# Tuning a minibinder against oxidation resistance protein 1

The target was oxidation resistance protein 1 from Hamiltosporidium, or possibly one domain of it: MNFLRRFFKRRWNRNSDKNQAEEKIMEFQLLYNKAVYMNTILTDELITGIQDSLEQRYQMVESWDLVYSTYENGFSLKTLLACLSNKKPPYIFVCQDVNKNIFGAFFATKIEIKNSAFGKLNSFLFKFSESHSTESMENKNCTEQISANCESKVSIYRASGENTYFCLCTIDYLAFGCSDGHFGLLFNSDILSGESYPVTTFYNECLSSKQKFFIERLEVWSVDV

The starting design was a 63-residue minibinder: MKELKEMAERIYKKLKRKGQKVLITIDGIVFRLENDYLFFEYKGKRYVLYFNEETGEFELKEL

This is the structural model for those sequences.
């Protein structure tokens, strides 16, 4: 009786240990799948294009921290500003609209609701272009055009110095760039829609496929200096 | 594996010190801290890093 009890106890314990290990691995796999499901708009190409356009001091960082995302924090400018209140600039705004256009802004000043425009000349807008390098290569009149420009997927629109309207922030909107009653990039207070027009602040093109767009996802990253 | 574990430990400590949950490295690796577990993918393989209180050491496991 005692031998059989010891034998079953060891065998039962061995099976219990195996089941515990399998349950632990399954728990990690479930947690991983939940975590990965909350992925980012950022890709290697987009990070590289933005990183290459940053001031040298910001290029030396190893990583960017996620400050806000519509997926994790919800669609609200009030929430976005609350998230930024505890994080130091610079900020990288990355937006994907419902038509899958990707665009955004770099801004190196604290963002708060103010009665006047603010920011610095180191601000810029950007957009990501889908690959069209094969179309450029089909135009064989210019061999030099086959080089780096055909493979560049990030367009950078630096502050022009023509005006100082780098950022405007109210309870109703957050905008980057302004001229002639238009905004370079604007997010409405609900973060469901926005606008992009050419403005003299950045001499940008429309950043989306249309001047008015609906937001699928917005992320704000901070550069950890 | 030793070098990967050391990198992951550094990231874990950085996120904990800063009170952050998510960062992305310049080479595009996303690290996510959930419930004191650090999750990431590296070269097509999925990992978790955590502190084992029984051994007093970090453990890196492929998922």
């Amino acid at each position: 009786m005692n031998f059989l009890r010891r034998f079953f106890k060891r065998r039962w314990n061995r099976n219990s240990d195996k089941n515990q290990a399998e349950e632990k691995i399954m728990e990690f796999q479930l947690l991983y799948n939940k975590a990965v499901y909350m992925n980012t708009i950022l890709t290697d190409e987009l990070i590289t294009g933005i990183q290459d356009s940053l001031e040298q001091r910001y290029q030396m960082v190893e990583s960017w921290d996620l400050v806000y995302s519509t997926y994790e924090n919800g669609f609200s400018l009030k929430t976005l500003l609350a998230c930024l209140s505890n994080k130091k600039p610079p900020y990288i705004f990355v937006c994907q609209d419902v038509n899958k256009n990707i665009f955004g802004a770099f801004f190196a000043t604290k963002i708060e609701i103010k009665n006047s425009a603010f920011g610095k000349l180191n601000s810029f807008l950007f957009k990501f272009s889908e690959s069209h390098s094969t179309e450029s290569m089909e135009n064989k009149n210019c061999t030099e055009q086959i080089s780096a420009n055909c493979e560049s997927k990030v367009s950078i629109y630096r502050a022009s110095g023509e005006n100082t309207y780098f950022c405007l922030c109210t309870i109703d909107y957050l905008a980057f760039g302004c001229s002639d009653g238009h905004f370079g990039l604007l997010f409405n207070s609900d973060i469901l829609s926005g606008e992009s027009y050419p403005v003299t602040t950045f001499y940008n093109e429309c950043l989306s496929s249309k001047q008015k767009f609906f937001i699928e996802r917005l992320e704000v990253w901070s550069v950890d200096v | 594996m030793k070098e990967l574990k050391e990198m992951a430990e550094r990231i874990y400590k950085k996120l904990k010190r800063k009170g952050q949950k998510v960062l992305i490295t310049i080479d595009g690796i996303v690290f996510r801290l959930e419930n004191d577990y650090l999750f990431f993918e590296y070269k097509g393989k999925r990992y978790v890093l955590y502190f084992n209180e029984e051994t007093g050491e970090f453990e890196l496991k492929e998922l």

The binder's first strand paired with the target's backbone from Glu62 to Leu66, beside a hydrophobic patch formed by the target's Leu42, Ile47, Trp64 and Trp221. The binder's helix faced the acidic Glu62, Asp65 and Asp224, and its later strands covered a target helix bearing Phe28, Leu31 and Tyr32. All structures and binding outcomes here were computed, not measured.

## Trial 1: L23S

With L23S, the binder was predicted to bind far worse. Leu23, in the pairing strand, had rested against the target's Ser63, but serine left no reliable pose. A polar side chain may have suited this strand poorly.

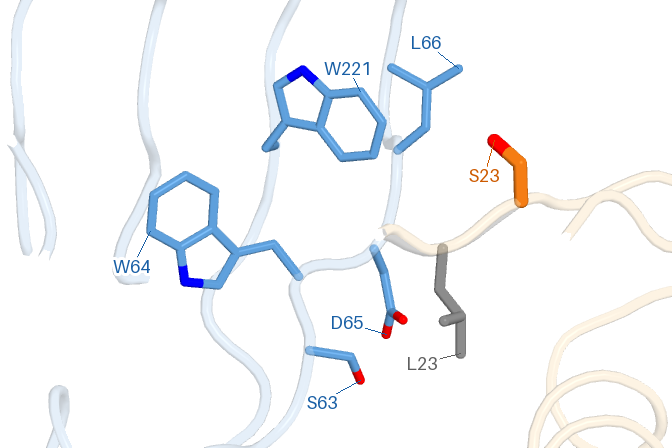
L23S overlaid on the earlier pose near the target's Ser63 and Trp64, with the old side chain gray, the new one orange and target residues blue. Each close-up shows one of several predicted models, with close polar atoms joined by dashes; some don't hold up in repeat predictions, and the text doesn't count them.

## Trial 2: V22L

With V22L, predicted affinity fell sharply. Leucine kept valine's backbone hydrogen bond to the target's Leu66 and its packing on Leu66 and Trp221, and also reached Met38. However, the binder's Ile24 stopped packing on the target's Trp64, suggesting that the extra bulk disturbed the neighbouring fit.

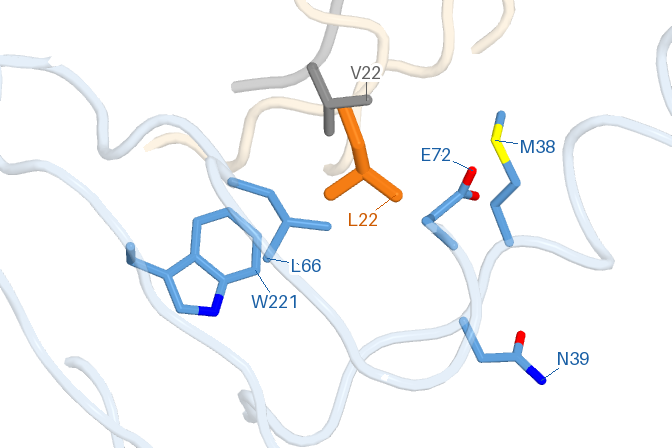
V22L with the target's Met38, Leu66 and Trp221.

## Trial 3: L23K

The modelled interface after L23K was plausibly much less stable. Replacing the leucine beside the target's Ser63 with lysine gave no trustworthy pose. Despite the acids nearby, a long, charged side chain apparently did not belong here.

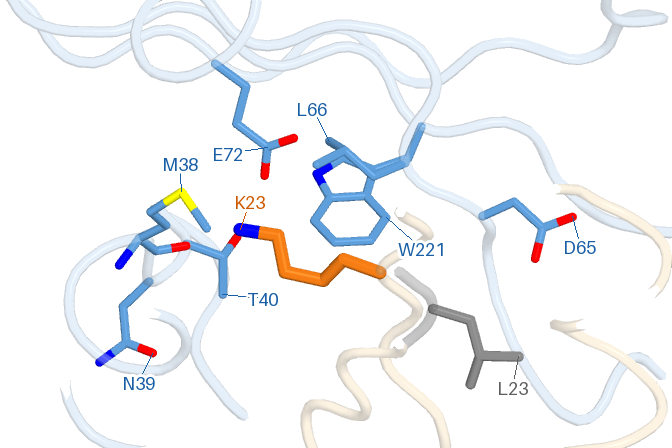
L23K overlaid on the earlier pose, with the target's Asp65, Leu66 and Glu72.

## Trial 4: I24L

Making I24L led to far weaker predicted binding. Leucine retained the backbone bond to the target's Trp64 and packed on Ile47, Trp64 and Trp221, but lost Leu42. The two side chains are isomers, so shape probably mattered: isoleucine branches closer to the backbone and generally favors strands.

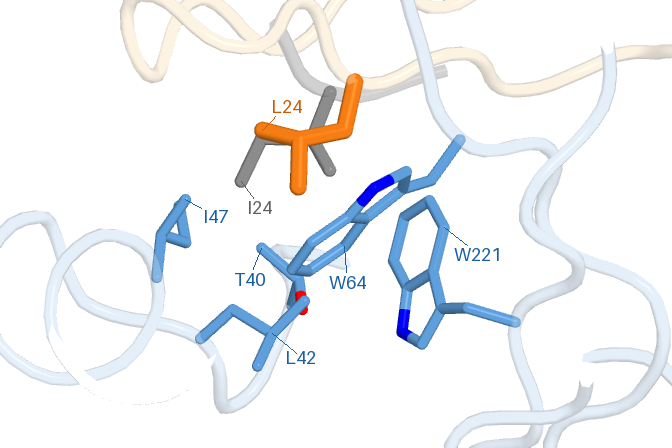
I24L among the target's Leu42, Ile47, Trp64 and Trp221.

## Trial 5: L23M

Predicted affinity fell with L23M. Met23 left the target's Ser63 for Ile47, Trp64 and Trp221, while the binder's Lys21 paired with the target's Leu66. Those had been the roles of the binder's Ile24 and Val22, so the strand seemed to have slipped by one residue. The binder's helix also lost salt bridges to Glu62 and Asp65.

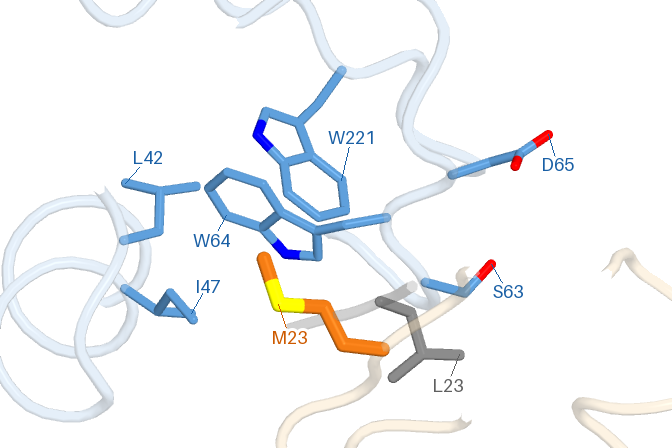
L23M with the target's Ile47, Ser63, Trp64 and Trp221.

## Trial 6: R32H

R32H left an interface modelled as less stable. Arg32, in the binder's second strand, had packed on the target's Ala35 and Met38, hydrogen-bonded to Ala35's backbone and formed a salt bridge with Glu72. The shorter histidine kept only the Ala35 contacts, though which change mattered was unclear.

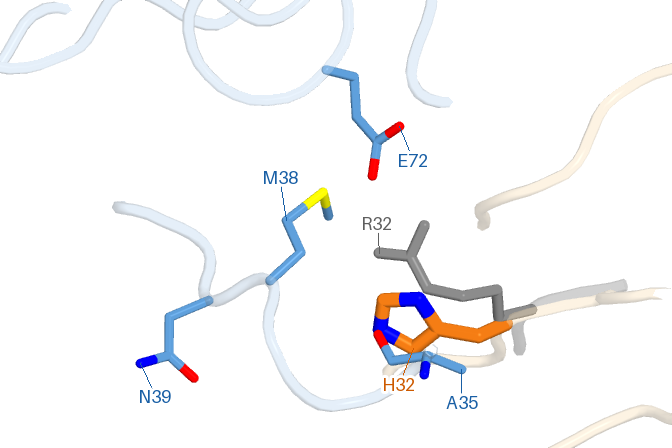
R32H near the target's Ala35, Met38 and Glu72.

## Trial 7: F39I

With F39I, the binder was expected to bind better, and this became the working design. Like phenylalanine, isoleucine packed from the third strand onto the target's Leu31 and Tyr32, while the binder's Arg32 lost its hydrogen bond to Ala35. The contacts did not explain the gain; a compact, branched side chain may simply have sat more comfortably.

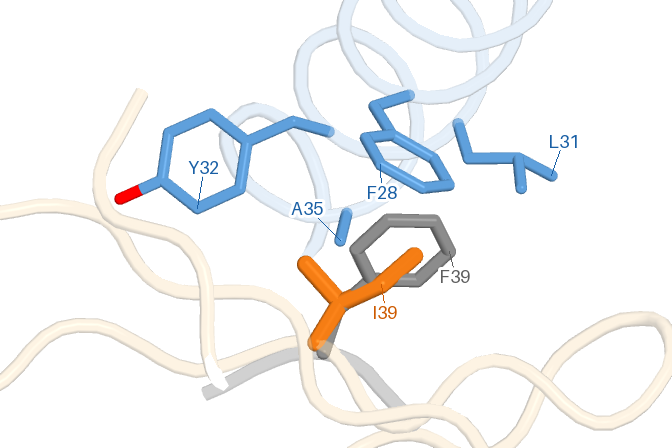
F39I against the target's Phe28, Leu31, Tyr32 and Ala35.

## Trial 8: L23A

With L23A, computed affinity rose, and the mutation joined F39I in the working design. Alanine only grazed the target's Ser63, Trp64, Asp65 and Trp221. The binder's Lys14 gained hydrogen bonds to the backbone of Ser63 and Asp224, although Lys18 lost its Asp65 salt bridge. A small side chain perhaps let the binder settle closer, but serine's result suggested it also had to be nonpolar.

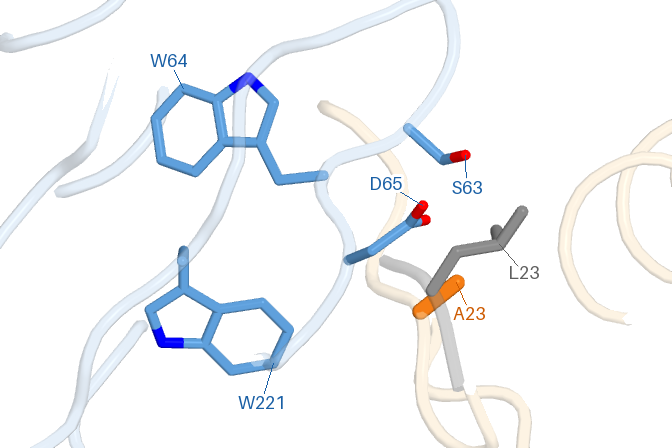
L23A beside the target's Ser63, Trp64, Asp65 and Trp221.

## Trial 9: R32N

The predicted interface after R32N was about as stable as before, so arginine stayed. Asparagine touched the target's Ala35 and gave up Met38 and the Glu72 salt bridge. That bridge therefore looked dispensable in this design, and its loss was an uncertain explanation for histidine's earlier result.

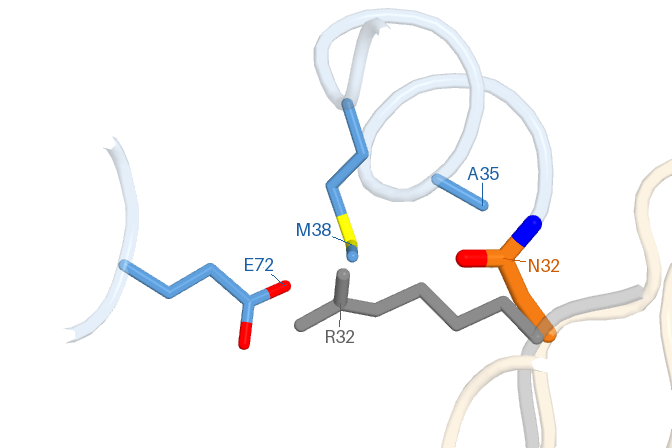
R32N near the target's Ala35, Met38 and Glu72.

## Trial 10: A23Y

With A23Y, the binder was predicted to bind much more weakly. The pose shifted, placing tyrosine against the target's Glu62. The binder's Arg10 lost its salt bridge there, and Lys14 lost its bonds to the target's backbone. The ring was probably too large for the space alanine had occupied.

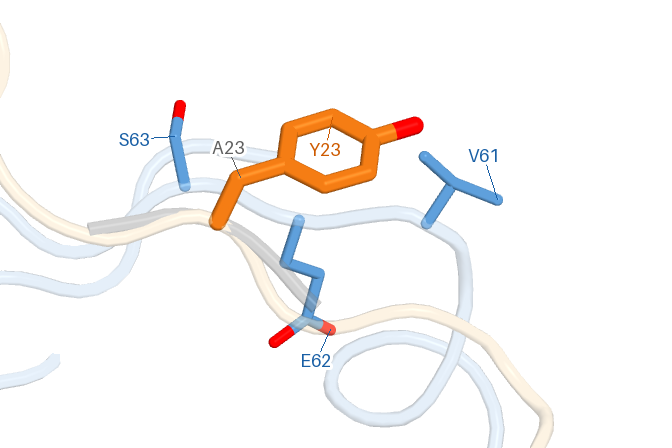
A23Y with the target's Val61, Glu62 and Ser63, the old binder overlaid on the new pose.

## Trial 11: Y50I

Y50I left predicted affinity roughly where it was and was not kept. Tyr50, in the binder's fourth strand, had initially touched the target's Phe28 but by now made no consistent contact. Neither did isoleucine, which likely explained the indifference.

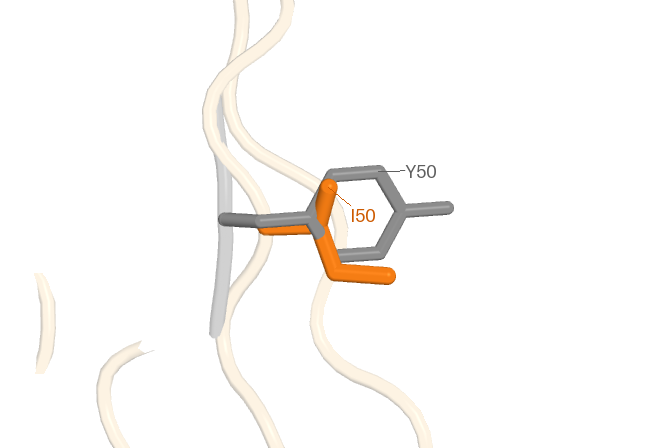
Y50I, with the old binder overlaid on the new pose and no target residue close enough to draw.

## Trial 12: K18L

After K18L, the computed interface was plausibly far less stable, and no dependable pose emerged. Lys18, on the binder's helix, had formed a salt bridge with the target's Asp224 and a hydrogen bond to Val225's backbone. Leucine's side chain could supply neither, suggesting that this acidic end of the target needed a positive partner.

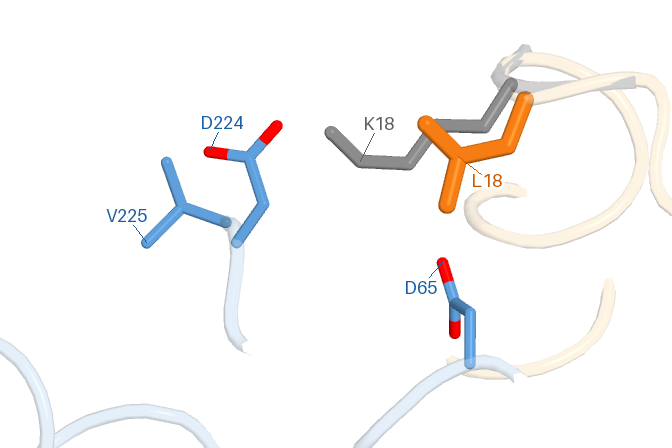
K18L overlaid on the earlier pose beside the target's Asp65, Asp224 and Val225.

## Trial 13: E54P

With E54P, the binder was expected to bind about equally well, and the working design was unchanged. Proline removed a salt bridge between this binder loop and the target's Lys9 and made no lasting contact of its own. That peripheral charge pair apparently contributed little.

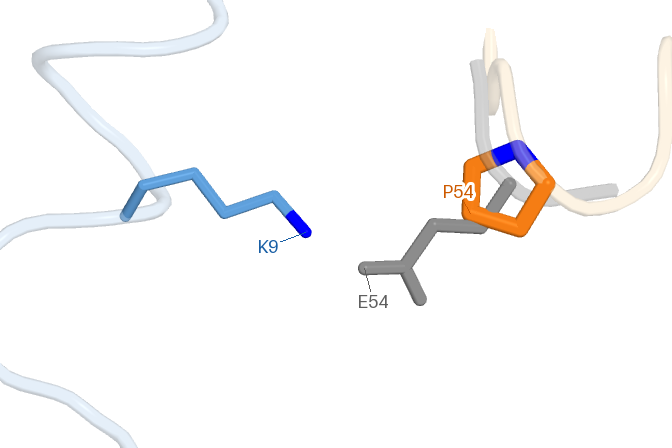
E54P with the target's Lys9.

## Trial 14: Q20L

Predicted affinity rose with Q20L, which entered the working design. From the loop before the pairing strand, leucine kept glutamine's packing on the target's Asp65 and Lys87 and added Val67, a natural partner for a hydrophobic side chain. The binder's Lys18 also regained its Asp65 salt bridge. Either change could have helped.

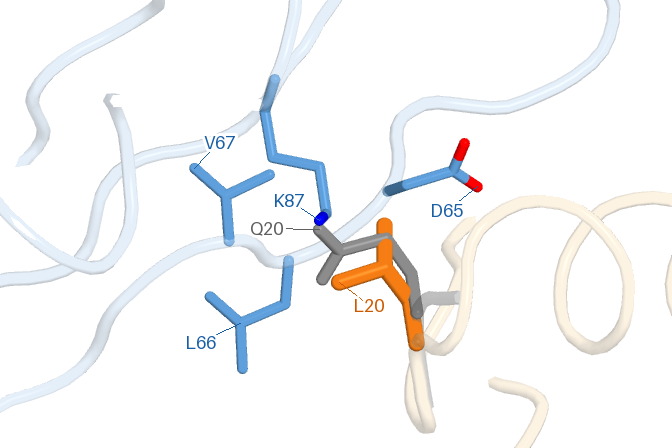
Q20L with the target's Asp65, Val67 and Lys87.

## Trial 15: I39V

The modelled interface after I39V was about as stable as before, so isoleucine remained. Valine, one carbon smaller, still packed on the target's Tyr32 but no longer on Leu31. A branched hydrophobic side chain reaching Tyr32 seemed sufficient.

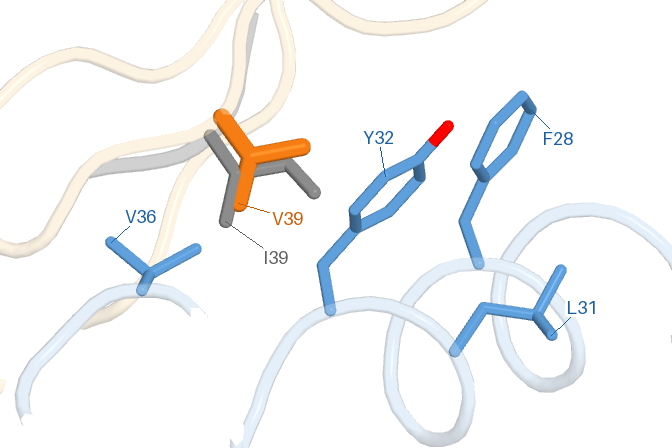
I39V facing the target's Leu31 and Tyr32.

## What the target wants

The best design combined Q20L, L23A and F39I, had a confidently modelled interface and was predicted to bind far better than the start: MKELKEMAERIYKKLKRKGLKVAITIDGIVFRLENDYLIFEYKGKRYVLYFNEETGEFELKEL

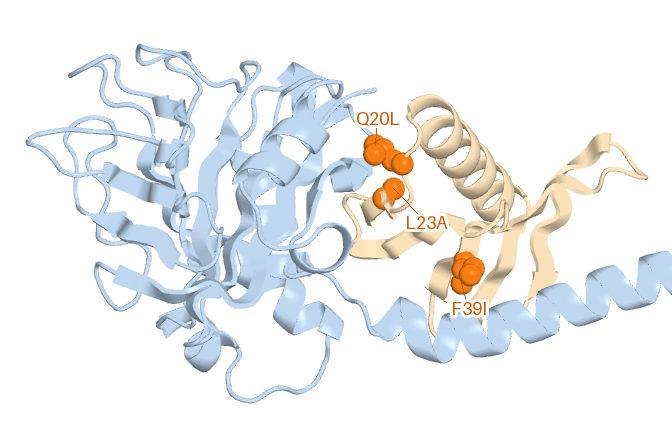
The final complex, with the target pale blue, the binder pale orange and the side chains changed from the start as orange spheres.

The predictions favor a closely fitted binder strand paired with the target's Glu62 to Leu66. It needs Val22 against Leu66 and Trp221, and Ile24 in the patch of Leu42, Ile47, Trp64 and Trp221; leucine is best avoided at both. Between them, position 23 prefers small, nonpolar alanine. Leucine was workable there, while serine, lysine, methionine and tyrosine all weakened predicted binding.

Around that strand, the models favor a positive Lys18 facing the target's Asp65 and Asp224, a hydrophobic Leu20 reaching the target's Val67, and isoleucine or valine at binder position 39 against the target's Tyr32. Binder position 32 accepted arginine or asparagine but fared worse with histidine, and positions 50 and 54 tolerated the changes tried. Above all, the predictions argue against crowding the pairing strand or replacing the binder's Lys18 with a hydrophobic side chain.